Scientist: The target is a YCII-related domain-containing protein from Pseudomonadota: MTRWVVIFDDNPEMLDVRRKSGAQHLDYLRANSTKILIGGGLRNAPGEPFVGGLWVVEADGRDEIVKLVENDPYYHPEFRSFKILTWGKALEDRTTTL

The starting antibody Fv, VH and VL, is: VH: EVQLQQSGTVLARPGASVKMSCEASGYNFILQSIHWVKQRPGQGLEWIGAILPRNDFTSYIQKFKGKAKLTAVTSTTSVYMELSSLTNEDSAVYYCTLLVVSEQNFYWGQGTLVTVSA VL: EIVLTQSPVTLSVTPGDSVSLSCRASRDVGINFHWFQQTSHESPRLLIKYVSIRNSGIPSRFSGSGSGTDFTLSINSVETEDFGMYFCQQTKFRPWTFGGGTKLEIK

Computed backbone of the complex, before any changes:
């Protein structure tokens, strides 16, 4: 089990998908919380429209994460791209609650 | 191999509706949008709209809102376009087309000819 | 809506000539820009994808260049099968839009 980050980059049309599928997306995050440890939306500043998203994920490999992305109600191949990177805490003994 | 197979030629009268199909194969159907394009004889290409079967998300260019309706049937990996209130201006070849984003590739159906005449 | 303006409208050449077709976008479309050929009564055939990447099976005499709003399709030494219509397309923003076309015809 390795820790990863998924960084989503959205074009403006993604806002329509968010409006249509927001509740289903939240249900999806809850259902997959053992893998998608925390997820959130990205904005350029408070109050601005969403421009992407970020997930912290624990998974065995990139293929598992791609399936998690593809099964998300927010999935749209033309409005949203994503990058999958491994991620580790710089201070390994540091913990915090968000 | 990715293939898009479209339904055959349609002859229709003004005021009627037509429903045409695009059967897709060779990729994961629910993960890519199918787009529709109109071409009148001797004219350029005009984008109509698209559907993503994963969640039935649709987009249409303004002039086709209320005119075209896109639906997807996952069990047959098919997309349908219904054109309503047909006029002579609807006489065209209609293509379905597909961008498989991960391959950076486009695929086109062979087209469906619609002829509207009194 | 992004307007794509192709020029020239018609290009008359002799086989063996080298030609360039132009397409200008009304806004920056980045690399989401493609060239198609349509000969006769067939569906459009993808030639060049993402500005400059030749599609599989496309002869090396076809090449694409440009950036942002100005794009060029080059055909080095036109062959008889190359005559027909050429369309540019942008896919950065919906609605997807096409240029009006350039007809490549025999002189």
């Amino acid at each position: 089990m390795t820790r990863w980050v998924v960084i989503f980059d959205d074009n403006p049309e993604m806002l329509d998908v968010r409006r249509k599928s927001g509740a289903q997306h939240l249900d999806y995050l809850r259902a997959n919380s053992t893998k998608i440890l925390i997820g959130g939306g990205l904005r350029n500043a408070p109050g601005e429209p969403f421009v992407g998203g970020l997930w912290v994920v624990e998974a065995d490999g990139r293929d598992e994460i791609v399936k998690l992305v593809e099964n998300d109600p927010y999935y749209h191949p033309e409005f949203r791209s994503f990058k999958i990177l491994t991620w580790g805490k710089a201070l390994e003994d540091r913990t915090t609650t968000l | 191999e990715v293939q898009l197979q479209q339904s055959g030629t349609v002859l229709a009268r003004p005021g009627a509706s037509v429903k045409m199909s695009c059967e897709a194969s060779g990729y994961n159907f629910i993960l890519q949008s199918i787009h529709w394009v109109k071409q009148r004889p001797g004219q350029g290409l005009e984008w109509i709209g698209a559907i993503l079967p994963r969640n039935d998300f649709t987009s249409y260019i303004q002039k086709f809102k209320g005119k075209a309706k896109l639906t997807a049937v996952t069990s047959t990996t098919s997309v349908y376009m219904e054109l309503s209130s047909l006029t002579n201006e609807d006489s065209a070849v209609y293509y379905c087309t597909l961008l498989v984003v991960s391959e950076q590739n486009f695929y086109w159906g062979q087209g469906t000819l619609v002829t509207v005449s009194a | 809506e992004i307007v794509l303006t192709q020029s020239p409208v018609t290009l008359s050449v002799t086989p063996g000539d080298s030609v360039s077709l132009s397409c200008r976008a009304s806004r920056d479309v980045g690399i989401n820009f493609h060239w198609f050929q349509q000969t006769s009564h067939e569906s459009p055939r993808l030639l060049i994808k993402y500005v400059s990447i030749r599609n599989s099976g496309i002869p090396s005499r076809f090449s694409g260049s440009g950036s942002g709003t100005d794009f060029t399709l080059s055909i080095n030494s036109v062959e008889t099968e190359d005559f027909g219509m050429y369309f540019c397309q942008q896919t950065k923003f919906r609605p997807w839009t096409f240029g009006g076309g350039t007809k490549l015809e025999i002189k």

All structures and binding effects discussed here are computed predictions, not measurements.

Numbering each chain sequentially, what do VH Q104K in CDR-H3 and VL F93R in CDR-L3 do?

Colleague: They are predicted to strengthen binding. VL Phe93 only grazes target Glu13, whereas arginine packs against Pro12 in the same helix, and VL Arg94 gains packing on Glu13. VH 104 makes no lasting contact either way. A positive charge near the glutamate may help, though neither substitution is tested alone. This design becomes the parent.

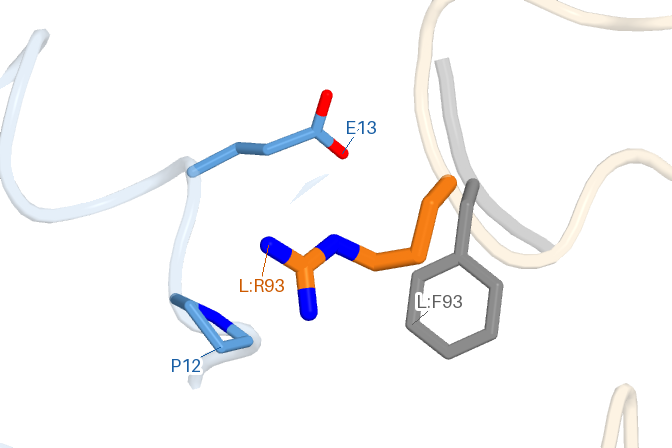
VL F93R beside target Pro12 and Glu13, with the old side chain gray, the new one orange and target residues blue. Only one of the repeated predictions is pictured each time, with dashes for its possible hydrogen bonds; only those that persist from model to model count as bonds in the text.

Scientist: What about VH L31T and S33T in CDR-H1, with VL R94K and W96P?

Colleague: Predicted binding weakens sharply, so the parent stays. VH Thr31 and VL Lys94 keep their predecessors' contacts, and VH Thr33 remains marginal. VL 96 loses its light touch on target Glu78. Proline might strain CDR-L3, but the contacts don't explain so large a drop.

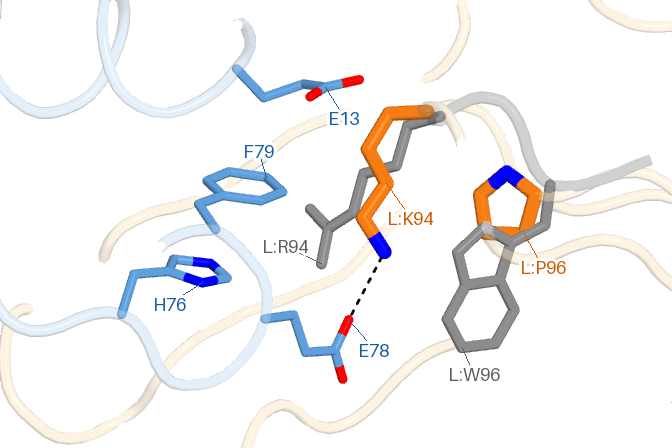
VL R94K and W96P with target Glu13, His76, Glu78 and Phe79.

Scientist: And VH L31Y, H35N, L52D and V101Y?

Colleague: That set is predicted to weaken binding and is dropped. VH 35 loses its hydrogen bond to target Glu78. In CDR-H2, VH Leu52 lies against the target loop at Tyr75, His76 and Pro77, while aspartate keeps only His76, adding a hydrogen bond there. New bonds, including VH Tyr31 to target Asn71, apparently don't compensate.

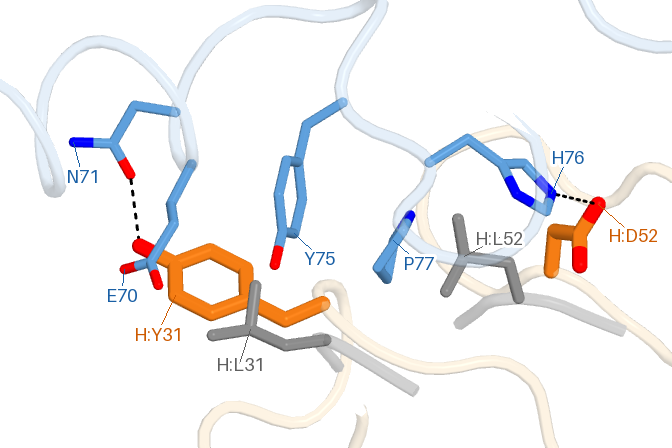
VH L31Y and L52D with target Glu70, Asn71, Tyr75, His76 and Pro77.

Scientist: What does VH V101N do alone?

Colleague: It is expected to weaken binding, so valine stays. Both side chains rest on target Pro77 from CDR-H3. A polar amide is probably a poorer partner for that nonpolar ring.

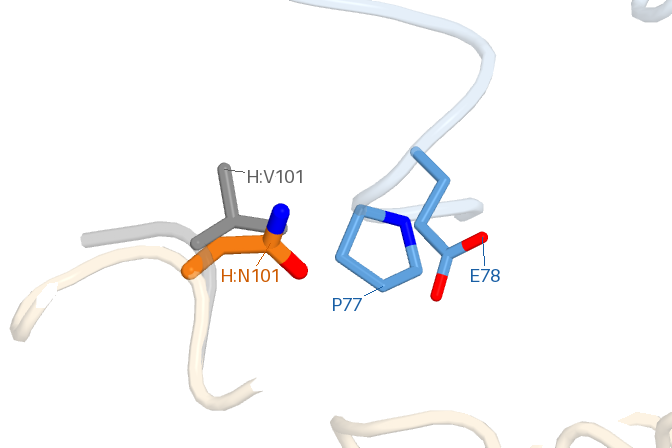
VH V101N beside target Pro77 and Glu78.

Scientist: How about VH F57L in CDR-H2 with VH L99G in CDR-H3?

Colleague: The pair greatly weakens modelled binding and isn't kept. VH Phe57 covers target Asp16, Val17 and Phe79, a patch leucine only skims. VH 99 loses a faint contact with target Glu78, and backbone hydrogen bonds from VH Leu31 to target Tyr75 and VL Arg94 to target Glu13 disappear. Either lost packing or glycine's flexibility could be responsible.

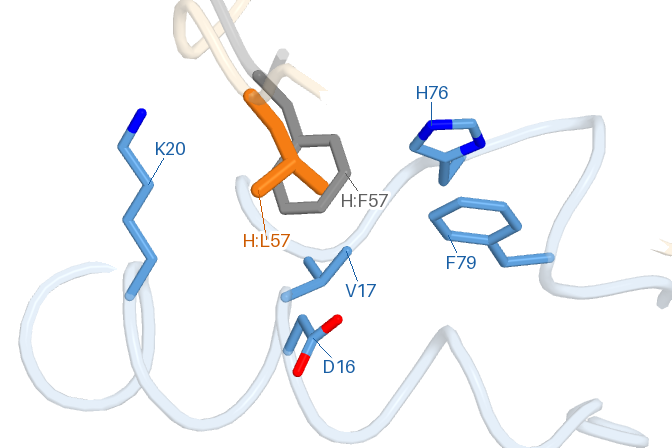
VH F57L with target Asp16, Val17, Lys20, His76 and Phe79.

Scientist: And VH F57N with VL W96N?

Colleague: Predicted binding is essentially unchanged, and the parent stays. VH Asn57 trades the ring's contacts for packing and a hydrogen bond with target His76. VL 96 still brushes target Glu78, and VL Arg93 gains a salt bridge to target Glu13. Neither aromatic ring seems indispensable, which casts some suspicion on VH L99G in the previous design.

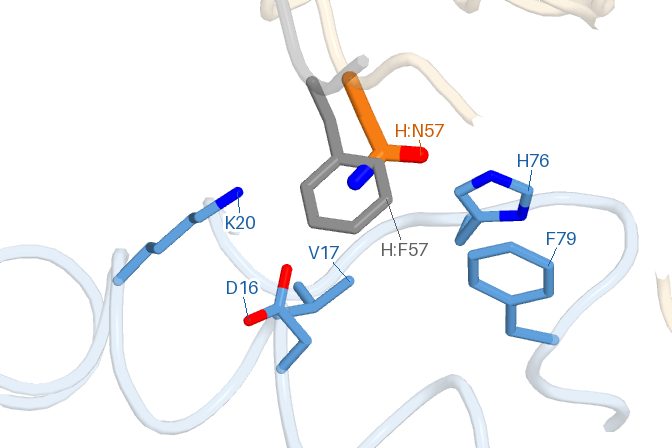
VH F57N with target Asp16, Val17, His76 and Phe79.

Scientist: What happens with VH R54K in CDR-H2?

Colleague: It is predicted to strengthen binding. Arginine hydrogen-bonds to the backbone of target Glu70 and Asn71 at a helix end. Lysine bonds instead to the backbone of Asp72 in the following loop, keeps packing on Asn71 and adds Tyr75. With the charge unchanged, the gain probably reflects fit. This is the new parent.

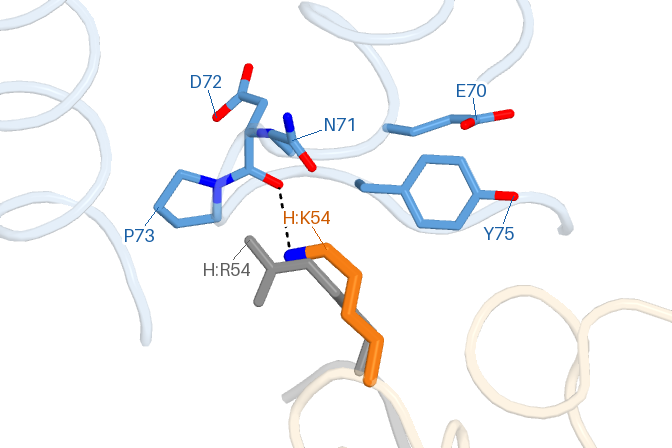
VH R54K with target Glu70, Asn71, Asp72 and Tyr75.

Scientist: How do VH L31Y and N55V fare?

Colleague: They weaken computed binding substantially and are discarded. VH Tyr31 still packs on target Glu70 and Tyr75, but exchanges the backbone hydrogen bond to Tyr75 for a bond to Asn71. VH 55 stays peripheral, and VH Leu52 comes off target Pro77. The bulkier tyrosine may shift the fit, though valine could contribute too.

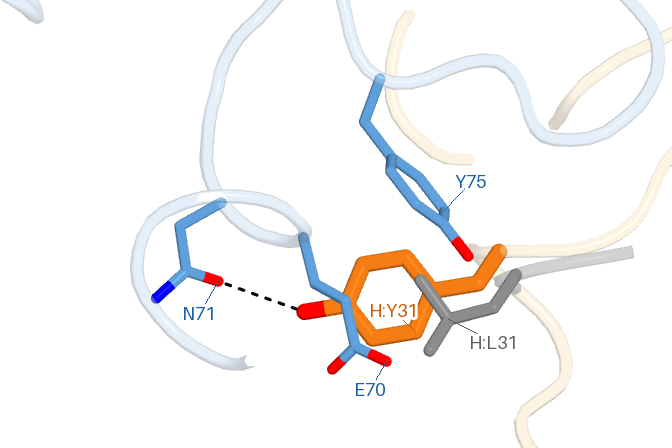
VH L31Y beside target Glu70, Asn71 and Tyr75.

Scientist: What about VH S33V with VL I31N, R54S and R94Y?

Colleague: Together they are predicted to strengthen binding. VH Ser33 hardly reaches the target, whereas valine packs against its Pro77 and Glu78. VL Tyr94 replaces the salt bridge to target Glu78 with a hydrogen bond, keeps the Phe79 contact and backbone bond to Glu13, and adds packing on Glu13. VL 31 and 54, in CDR-L1 and CDR-L2, have no steady contacts before or after. Closer packing plausibly helps, even though VH Val101 leaves target Pro77, but no single substitution can be credited. All four enter the parent.

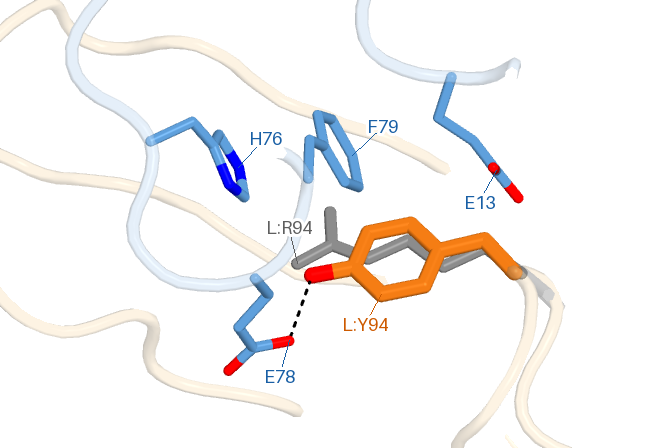
VL R94Y with target Glu13, His76, Glu78 and Phe79.

Scientist: And VH V33Y, K54R, N55T and S59P?

Colleague: Binding is predicted to weaken markedly, so none is kept. VH Tyr33 adds a hydrogen bond to target His76, but VH Arg54 returns to the backbone of target Glu70 and Asn71, and both it and VH Leu52 lose target Tyr75. VH 55 and 59 remain marginal. Undoing the lysine probably costs something, and proline may distort CDR-H2.

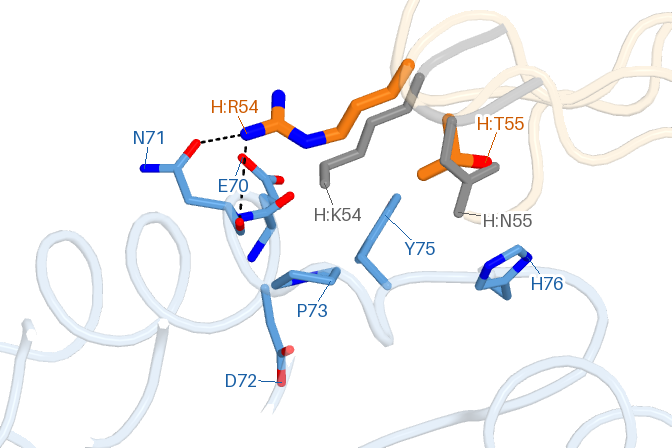
VH K54R and N55T with target Glu70, Asn71, Asp72, Pro73 and Tyr75.

Scientist: What comes of VH L31F, Q32H, H35N and N55Q?

Colleague: They too are predicted to weaken binding greatly, leaving the parent in place. VH Phe31 keeps leucine's contacts, VH 32 stays peripheral, and VH Gln55 gains bonds to the backbone of target Asp72 and Tyr75. However, VH Lys54 loses its hold on those same residues, and VH 35 its hydrogen bond to target Glu78. Those losses may outweigh the gains.

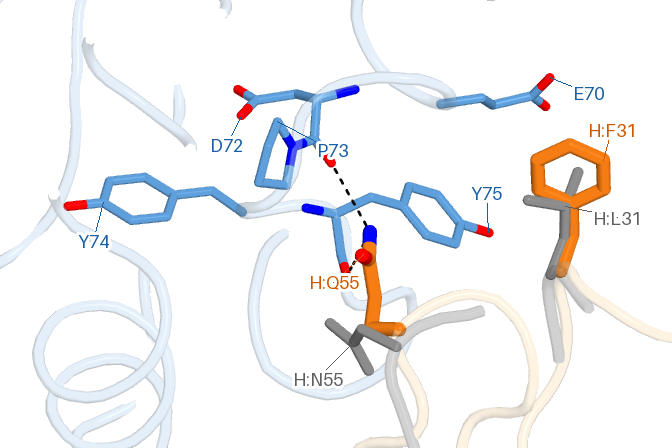
VH N55Q and L31F with target Glu70, Asp72, Pro73 and Tyr75.

Scientist: What about VH D56N in CDR-H2?

Colleague: Modelled binding stays about the same, so aspartate remains. It only grazes target Lys20, and asparagine makes no lasting contact, suggesting this charge matters little.

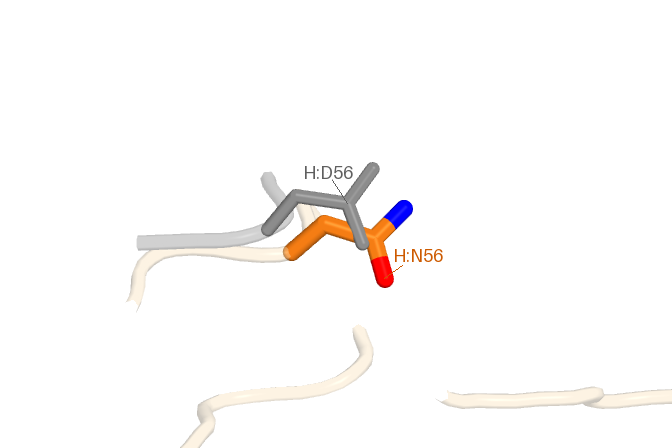
Close-up of VH D56N.

Scientist: And VH L52V and F57P with VL Y94G and W96Y?

Colleague: These are expected to weaken binding severely and are dropped. The design can't be placed reliably on the target, so its contacts are unknown. In the parent, VH Leu52, VH Phe57 and VL Tyr94 all pack against the target, and shrinking them together probably removes too much support.

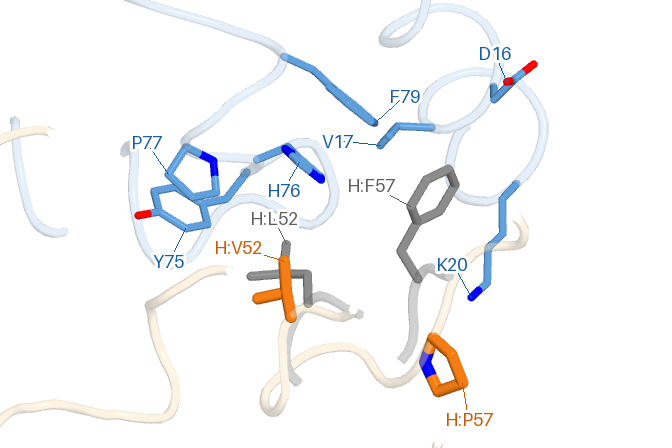
VH F57P and L52V laid onto the parent's pose, with target Asp16, Val17, Lys20, Tyr75, His76, Pro77 and Phe79.

Scientist: What does VH F57H do?

Colleague: It leaves predicted binding much as it is, and the parent keeps phenylalanine. Histidine retains packing on target Val17 and Phe79, while packing on Asp16 and Lys20 gives way to a hydrogen bond with Asp16. That looks like an even trade.

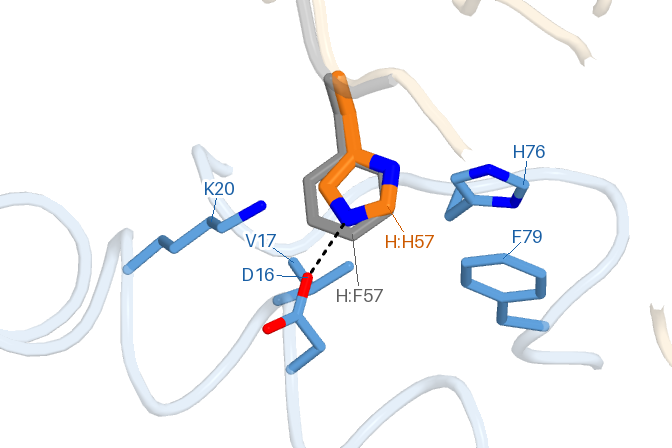
VH F57H with target Asp16, Val17, Lys20 and Phe79.

Scientist: And VH N55Y?

Colleague: Little change in binding is predicted, so it isn't adopted. Asparagine scarcely meets the target, whereas tyrosine lies along its Asn71, Asp72, Pro73 and Tyr75 and hydrogen-bonds to the backbone from Glu70 to Asp72. Meanwhile, target Tyr75 loses its hydrogen bond with VH Leu31 and its packing with VH Leu52, which may cancel the gain.

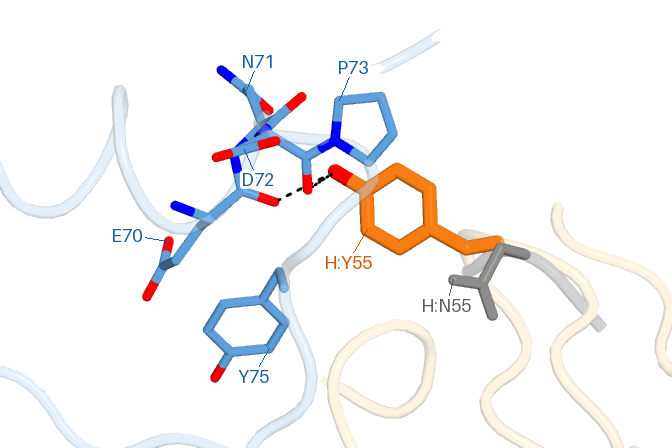
VH N55Y with target Glu70, Asn71, Asp72, Pro73 and Tyr75.

Scientist: Which design is best overall?

Colleague: The one carrying VH S33V, R54K and Q104K with VL I31N, R54S, F93R and R94Y. It has a confidently modelled interface and is predicted to bind far more strongly than the start: VH: EVQLQQSGTVLARPGASVKMSCEASGYNFILQVIHWVKQRPGQGLEWIGAILPKNDFTSYIQKFKGKAKLTAVTSTTSVYMELSSLTNEDSAVYYCTLLVVSEKNFYWGQGTLVTVSA VL: EIVLTQSPVTLSVTPGDSVSLSCRASRDVGNNFHWFQQTSHESPRLLIKYVSISNSGIPSRFSGSGSGTDFTLSINSVETEDFGMYFCQQTKRYPWTFGGGTKLEIK

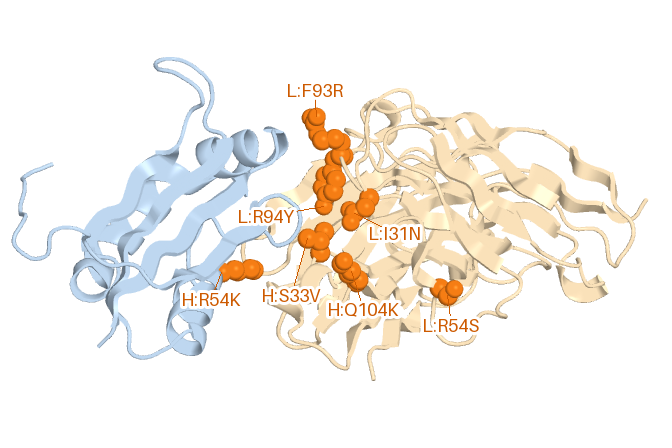
The final complex, with the target pale blue, the binder pale orange and side chains that differ from the start as orange spheres.

Scientist: So what does this target want from a binder?

Colleague: The predictions favor close packing on the target loop from Tyr75 to Phe79, with aliphatic side chains at VH 31, 33 and 52, and hydrogen bonds to its Glu78 from VH His35 and VL Tyr94. Lysine over arginine at VH 54 is the one gain shown in isolation. VL Arg93 complements the helix at target Pro12 and Glu13, forming a salt bridge to the latter. VH 57 accepts phenylalanine or a hydrogen-bonding replacement such as histidine.

They disfavor asparagine at VH 101 where it meets target Pro77. Less certainly, since these substitutions come in groups, they argue against replacing VH Leu31, His35 or Leu52, or putting glycine or proline into the binding loops. Extra contacts from VH 55 bring no predicted benefit when neighboring residues lose their hold on target Tyr75.